# A minibinder against a Campylobacterales histidine kinase

The starting design is a 70-residue helical minibinder set against a histidine kinase from Campylobacterales, possibly just one domain of it. All structures and outcomes here come from computer prediction, with nothing measured at the bench.

Target: MKELIEQQMSYFSLLASKKRLTLSCKLDSTAIQIDKDDFKRLFSNLLSNSIKYNKKGGSIKITLKSGTLTITDSGIGIEQKEIKNIFKRYYRATDESGGFGLGLSIVQEICKRYNIDLKVQSKPGVRTIFRLDFHTY

Starting binder: MIELLEKIADRLEGAGVPADDIIFGIAELQPSPETLARIERLADDRSLSPREVRRAMRRILRRVARELAQ

Modelled complex:
């Protein structure tokens, strides 16, 4: 997973630099049985979300340790009443940018397919944390 | 893929045409190599204006998104 995460981070580097974002990671050598294309879509949609809804000069921290992947951003945050809605198809909380309609719904579908425990913690105006537990049990 | 994304940005933003939605879409949707080749041919097609290139790429990406949603 470390190599795939680093590869996807490089694809978004151009977009992150436009907002002067600091991207950092601390990745162990966790190995999980997941289709590579499914993992790329899972991760890239979370990273994309953290870039799109971040502040200029903000940050994104990605950690992988013992089967837990965490993406923390310093973005605009998500209202508590909206947290259960952010994974619905065609959901738009804050803007009208021309997306392609999948958003975070594909993240939830992949998590269900692989029995990945997905949790979201967010404080509006402060940060959002996406945590994925790749339980093998 | 990095080279393709840089090429798209150079073609569109160099002419003042927005590219971010195209770049986000490619990275999020993970299009097939065949689809990426179609997108690259559009980026290289100098018979099209940058706005025409953007419009065509958006059409391709919308189709990819619809297929993934099925």
């Amino acid at each position: 997973m470390k190599e795939l995460i680093e590869q996807q981070m490089s694809y978004f580097s151009l977009l992150a630099s436009k907002k002067r974002l600091t991207l950092s990671c601390k990745l162990d050598s966790t190995a999980i049985q997941i289709d590579k294309d499914d993992f790329k879509r899972l991760f890239s949609n979370l990273l994309s979300n953290s870039i799109k809804y971040n502040k200029k000069g903000g940050s994104i921290k990605i950690t992988l340790k013992s089967g837990t992947l965490t993406i923390t951003d310093s973005g605009i945050g998500i209202e508590q009443k909206e947290i259960k809605n952010i994974f619905k198809r065609y959901y738009r909380a804050t803007d009208e940018s021309g997306g392609f309609g999948l958003g975070l719904s594909i993240v939830q579908e992949i998590c269900k397919r692989y029995n990945i425990d997905l949790k979201v913690q967010s404080k509006p105006g402060v940060r959002t944390i996406f945590r994925l537990d790749f339980h093998t049990y | 893929m990095i080279e393709l994304l840089e090429k798209i940005a150079d073609r569109l933003e160099g002419a003042g045409v927005p590219a971010d939605d195209i770049i986000f879409g490619i990275a999020e949707l993970q299009p097939s190599p065949e689809t990426l080749a179609r997108i690259e041919r559009l980026a290289d097609d100098r018979s099209l204006s940058p706005r025409e290139v953007r419009r065509a790429m958006r059409r391709i990406l919308r189709r990819v998104a619809r297929e993934l949603a099925q």

Binder helix 1 lies against target Tyr11 and Lys18. Helix 2 runs across target Phe12, Leu15 and the helical stretch from Arg41 to Lys52. Helix 4 covers a target loop bearing Phe100 and Leu102.

Each variant carries swaps in the binder and is compared with the template, the best design so far. Swaps carry forward only when a variant becomes the template.

## The surface around target Leu15 and Lys18

Q: What comes of changing aspartate 21 and isoleucine 23 to glutamate?

A: The variant is predicted to bind worse. Glu21 reaches target Phe100, and Glu23 forms a salt bridge with target Lys18. However, binder Asp20 loses its own bridge to that lysine, so the new pairing may merely displace an old one.

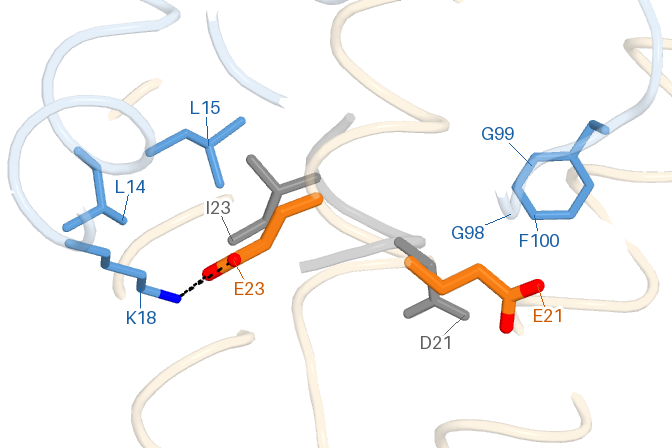
Glutamates 21 and 23 near target Leu15, Lys18 and Phe100, with old side chains gray, new ones orange and target residues blue. Each close-up shows one of several predicted models, with close polar atoms joined by dashes; the text follows the consensus of the predictions, so the two can differ.

Q: How about glutamate 13 to tryptophan, with leucine 61 to valine?

A: Predicted binding is about the same. Trp13 trades a salt bridge for nonpolar contact with target Leu15 and Lys18, while Val61 still touches target Phe100. Backbone hydrogen bonds from binder residues 27 to 29 disappear, perhaps offsetting the added packing.

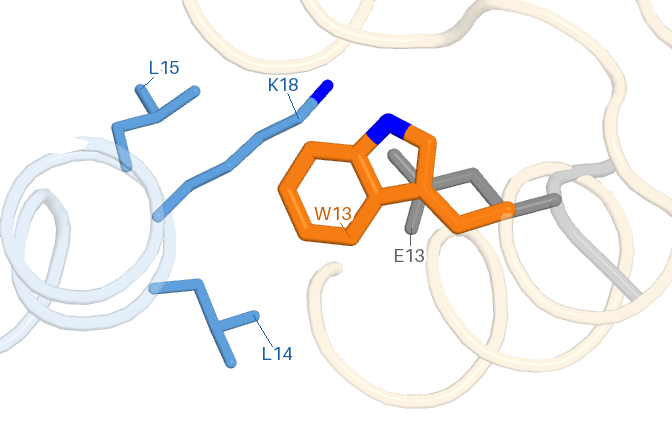
Tryptophan replacing glutamate 13 beside target Leu14, Leu15 and Lys18.

## Helix 2 and its flanks

Q: What happens with phenylalanine 24 to threonine and alanine 27 to leucine?

A: This is a far better predicted binder, and it becomes the template. Leu27 keeps alanine's contact with target Phe12 and also reaches Tyr11. Thr24 gives up most of phenylalanine's packing, and binder Glu28 loses its bridge to target Lys52. The larger nonpolar side chain at 27 is the plausible source of the gain, though neither swap is tested alone.

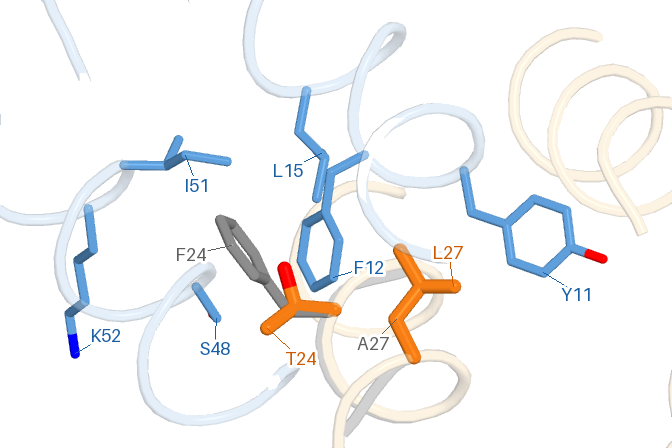
Leucine 27 and threonine 24 facing target Tyr11, Phe12, Leu15 and Ser48.

Q: And glutamate 13 to leucine, leucine 29 to methionine and glutamine 30 to asparagine?

A: The calculation strongly disfavors them and finds no reliable pose. Leucine cannot keep the salt bridge to target Lys18, and the shorter asparagine may miss target Gln8, but without a structure these are guesses.

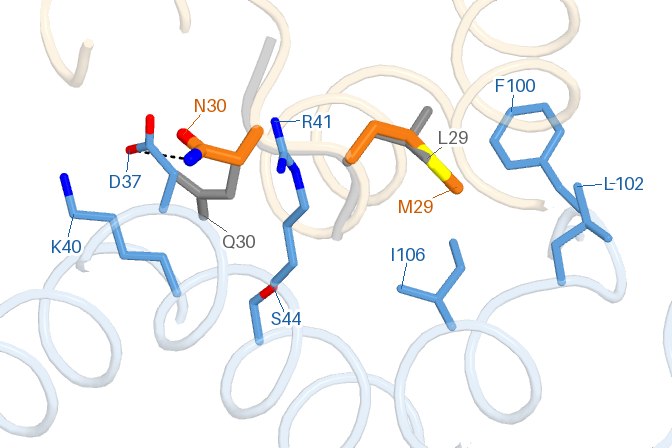
Asparagine 30 and methionine 29 with target Lys40, Arg41, Phe100 and Leu102.

Q: What about valine 17 to aspartate and threonine 24 to isoleucine?

A: The pair is predicted to diminish binding. Ile24 settles against target Leu15, which threonine only grazes, and loop position 17 makes no lasting target contact either way. Binder Glu13 loses its bridge to target Lys18, possibly an indirect effect of the added charge.

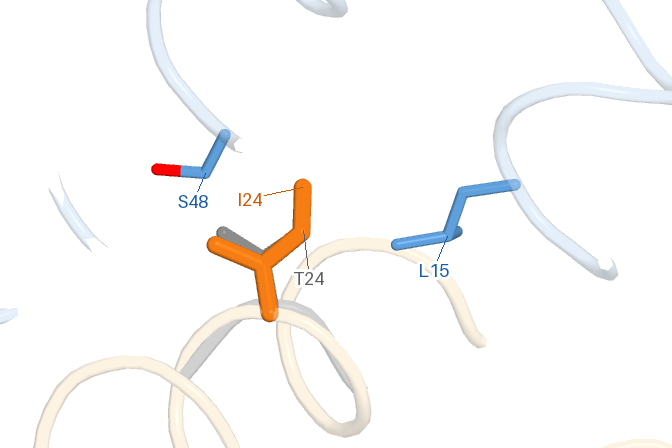
Isoleucine replacing threonine 24 near target Leu15 and Ser48.

Q: How do glutamate 13 to tyrosine and leucine 61 to isoleucine fare?

A: They give a poorer predicted binder. Tyr13 meets target Lys18 with a hydrogen bond in place of the salt bridge. Ile61 stays on target Phe100, but binder Leu29 slips off that ring and Ala65 leaves target Leu102, suggesting a looser fit along the loop.

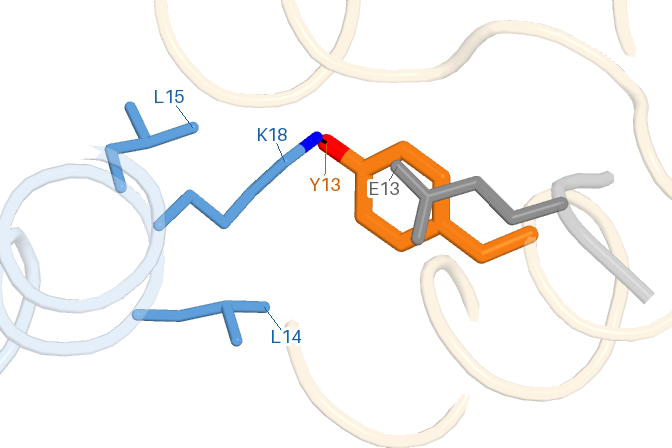
Tyrosine replacing glutamate 13 beside target Leu14, Leu15 and Lys18.

Q: What follows from isoleucine 2 to leucine, threonine 24 to phenylalanine and leucine 29 to methionine?

A: The variant is predicted to bind better and becomes the template, keeping Leu27. The restored Phe24 spans target Phe12, Leu15, Ser48, Ile51 and Lys52, and binder Glu28 regains its bridge to Lys52. Leu2 and Met29 keep their predecessors' contacts. Refilling the largely nonpolar hollow at 24 is the likeliest explanation, although the swaps arrive together.

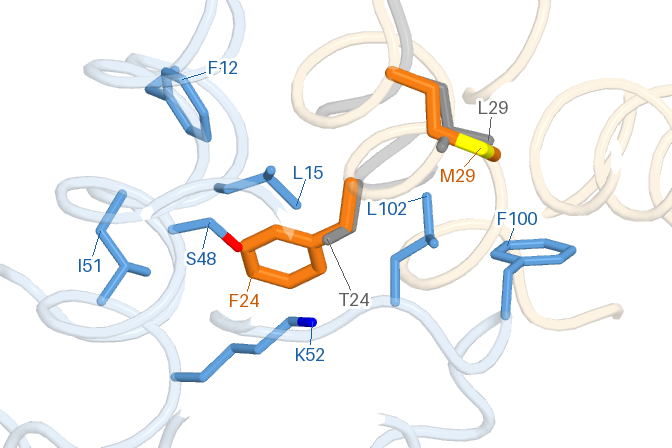
Phenylalanine 24 and methionine 29 with target Phe12, Leu15, Ile51, Phe100 and Leu102.

Q: What do leucine 5 to tryptophan and phenylalanine 24 to aspartate do?

A: Predicted binding falls sharply, and the model cannot place the binder with confidence. Aspartate would put a charge among target Phe12, Leu15 and Ile51, where shedding water is costly. Tryptophan may also crowd target Tyr11.

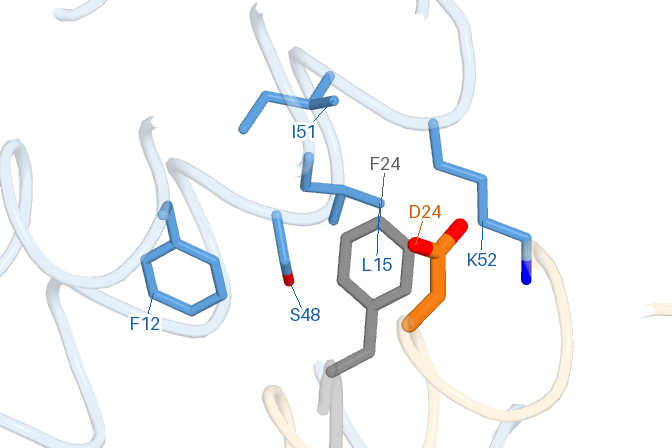
Aspartate replacing phenylalanine 24 near target Phe12, Leu15 and Ile51.

Q: How does the template take phenylalanine 24 to tyrosine, arginine 58 to valine and leucine 61 to tyrosine?

A: The result is a much poorer predicted binder. Tyr24 loses touch with target Phe12. Val58 and Tyr61 both contact target Phe100, but valine cannot supply arginine's hydrogen bond to the target Gly98 backbone. Binder Met29 also leaves target Leu102, so several losses may add up.

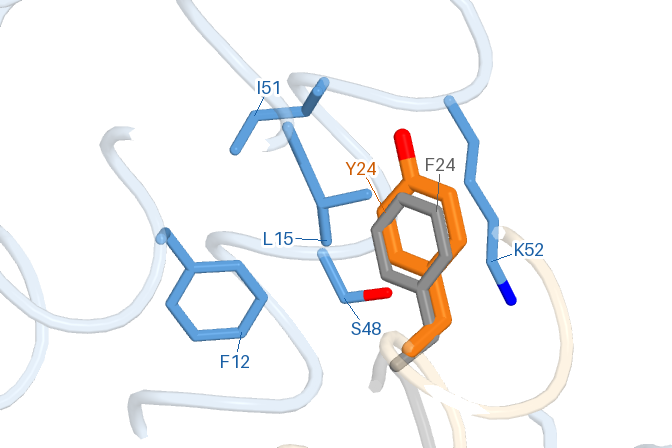
Tyrosine replacing phenylalanine 24 among target Phe12, Leu15, Ile51 and Lys52.

## The central contacts and the Phe100 loop

Q: What is the effect of glutamate 28 to methionine and arginine 62 to glutamine?

A: The variant is predicted to bind far worse. Met28 still lies against target Asn45 and Ser48, but lacks the hydrogen bond to Ser48 and the salt bridge to Lys52. Gln62 stays on target Phe100, so the missing carboxylate is the likelier cause.

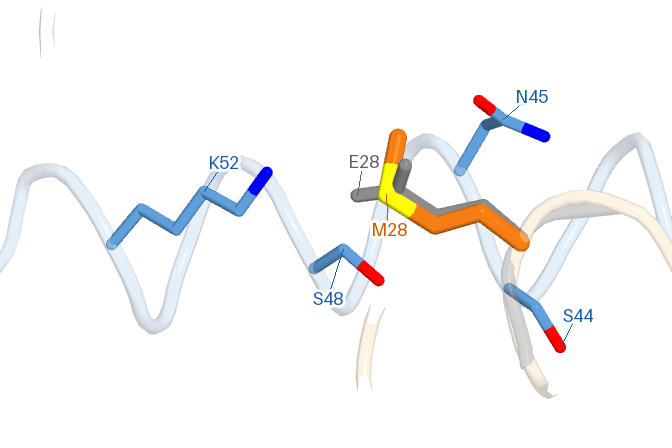
Methionine replacing glutamate 28 near target Asn45, Ser48 and Lys52.

Q: And leucine 27 to methionine, with leucine 61 to serine?

A: These are heavily disfavored by the calculation. Met27 adds contact with target Leu15, and Ser61 hydrogen-bonds to the target Phe100 backbone, but the whole binder shifts. Its Leu2 and Leu5 leave target Tyr11, and Glu6 replaces Glu13 at target Lys18. The new contacts apparently do not repay the move.

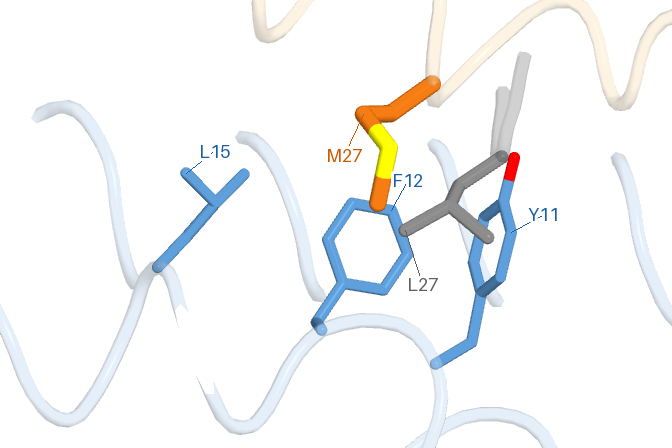
Methionine replacing leucine 27 beside target Tyr11, Phe12 and Leu15.

Q: What if leucine 2 and glutamate 28 go to proline, and methionine 29 to phenylalanine?

A: Predicted binding is much worse, with no dependable pose. Proline lacks a backbone NH and may distort both helices. At 28 it also removes the side chain that bonds to target Ser48 and Lys52.

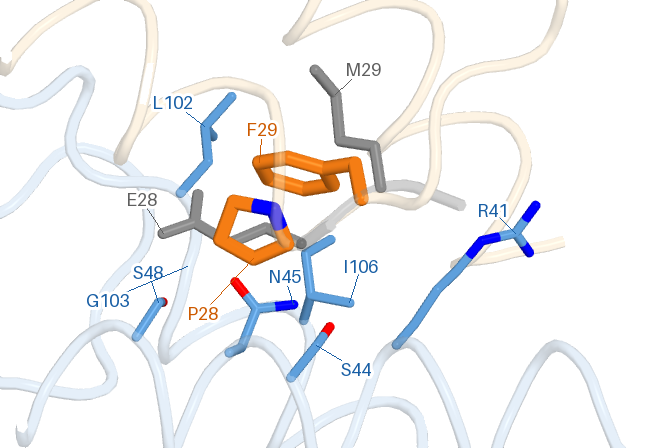
Proline 28 and phenylalanine 29 with target Arg41, Asn45, Ser48 and Leu102.

Q: What results from isoleucine 23 to leucine, glutamate 28 to alanine and alanine 65 to glycine?

A: Together they are predicted to diminish binding greatly. Leu23 stays on target Leu15, but Ala28 retains only the backbone hydrogen bond to target Asn45, again suggesting that glutamate matters. Gly65 leaves target Phe100, hardly reaches Leu102 and may weaken helix 4.

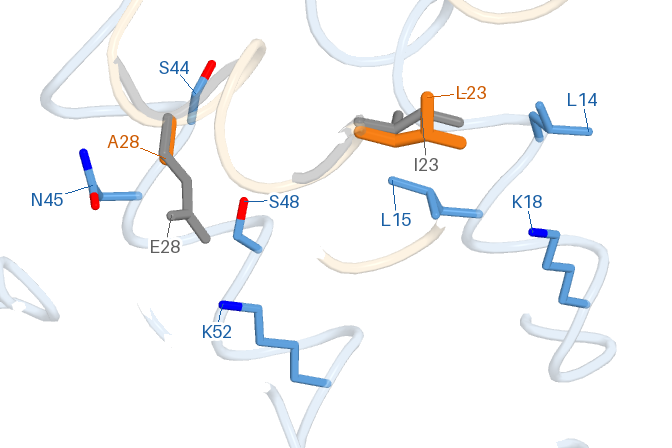
Alanine 28 and leucine 23 with target Leu15, Asn45, Ser48 and Lys52.

Q: How about methionine 29 to leucine, glutamine 30 to glutamate and leucine 61 to methionine?

A: This is a far poorer predicted binder. Glu30 forms a salt bridge with target Arg41, but loses the hydrogen bond to Gln8 and sits near Asp37, which probably repels it. Leu29 and Met61 both touch target Phe100, though position 29 loses Leu102 and its backbone bond to Arg41. Earlier templates keep those contacts with Leu29, so suspicion falls more on Glu30.

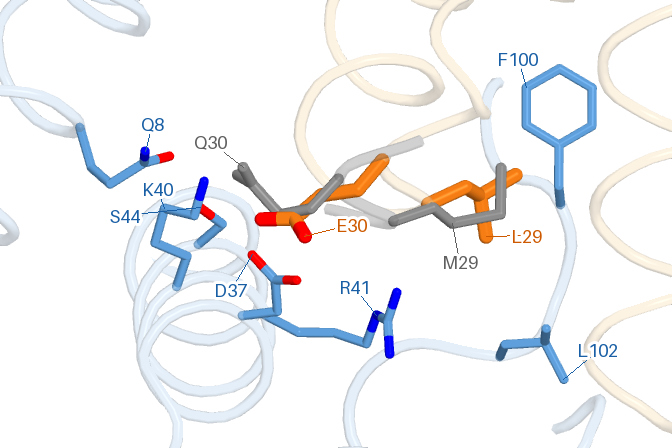
Glutamate 30 and leucine 29 with target Gln8, Asp37, Arg41 and Phe100.

Q: What comes of phenylalanine 24 to aspartate, leucine 27 to alanine and leucine 68 to aspartate?

A: The calculation strongly disfavors the set and yields no trustworthy pose. The swaps remove nonpolar side chains that cover target Tyr11, Phe12 and Leu102, and bringing charges to such surfaces probably compounds the loss.

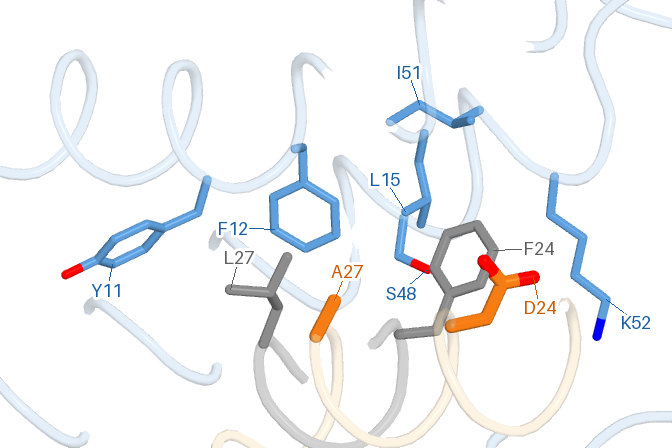
Aspartate 24 and alanine 27 facing target Tyr11, Phe12, Leu15 and Ile51.

## The edges of the interface

Q: What happens with leucine 2 to phenylalanine, alanine 65 to tryptophan and alanine 69 to glutamine?

A: The variant is predicted to bind worse. Phe2 adds contact with target Leu14, and Trp65 spreads over target Phe100 to Leu102, hydrogen-bonding to the loop backbone. Yet binder Met29 and Leu68 lose Leu102, perhaps displaced by the large ring. Gln69 touches target Arg89 without alanine's backbone hydrogen bond.

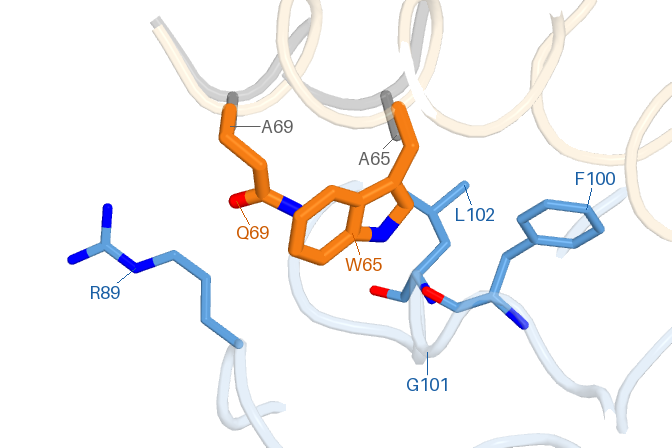
Tryptophan 65 and glutamine 69 with target Arg89, Phe100, Gly101 and Leu102.

Q: How do aspartate 21 to serine and isoleucine 23 to methionine fare?

A: They leave predicted binding essentially unchanged. Ser21 rests against target Gly98, which aspartate only brushes, and Met23 takes over isoleucine's contact with target Leu15. Both positions seem to allow some variety.

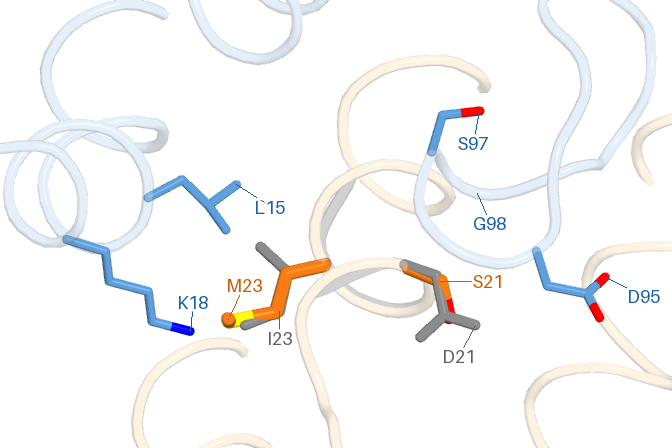
Serine 21 and methionine 23 near target Leu15, Ser97 and Gly98.

## What the target wants

The best design overall is a far better predicted binder than the start. It carries isoleucine 2 to leucine, alanine 27 to leucine and leucine 29 to methionine, with Phe24 restored.

Final binder: MLELLEKIADRLEGAGVPADDIIFGILEMQPSPETLARIERLADDRSLSPREVRRAMRRILRRVARELAQ

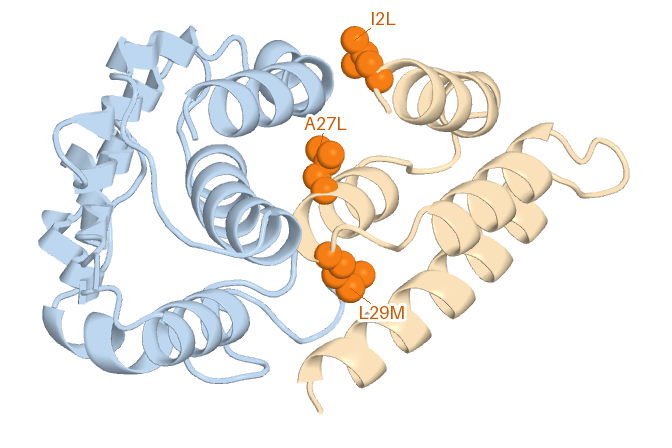
The final complex, with the target pale blue, the binder pale orange and side chains that differ from the start as orange spheres.

Because swaps come in groups, individual preferences are inferences. The predictions favor a nonpolar core on helix 2: leucine at 27 against target Tyr11 and Phe12, phenylalanine at 24 between target Leu15 and Ile51, and methionine or leucine at 29 on target Phe100 and Leu102. Alongside it, they favor glutamate at 28 for target Ser48 and Lys52, and neutral glutamine at 30 for target Gln8 and Arg41.

At the flanks, the favored design keeps leucines 2 and 5 on target Tyr11 and acidic residues 13 and 20 by target Lys18. Its Arg58, Leu61, Ala65 and Leu68 line the target loop.

The predictions argue against aspartate at 24, negative charge at 30, losing the carboxylate at 28, proline or glycine in the contacting helices, and added bulk that gains contacts at its neighbors' expense.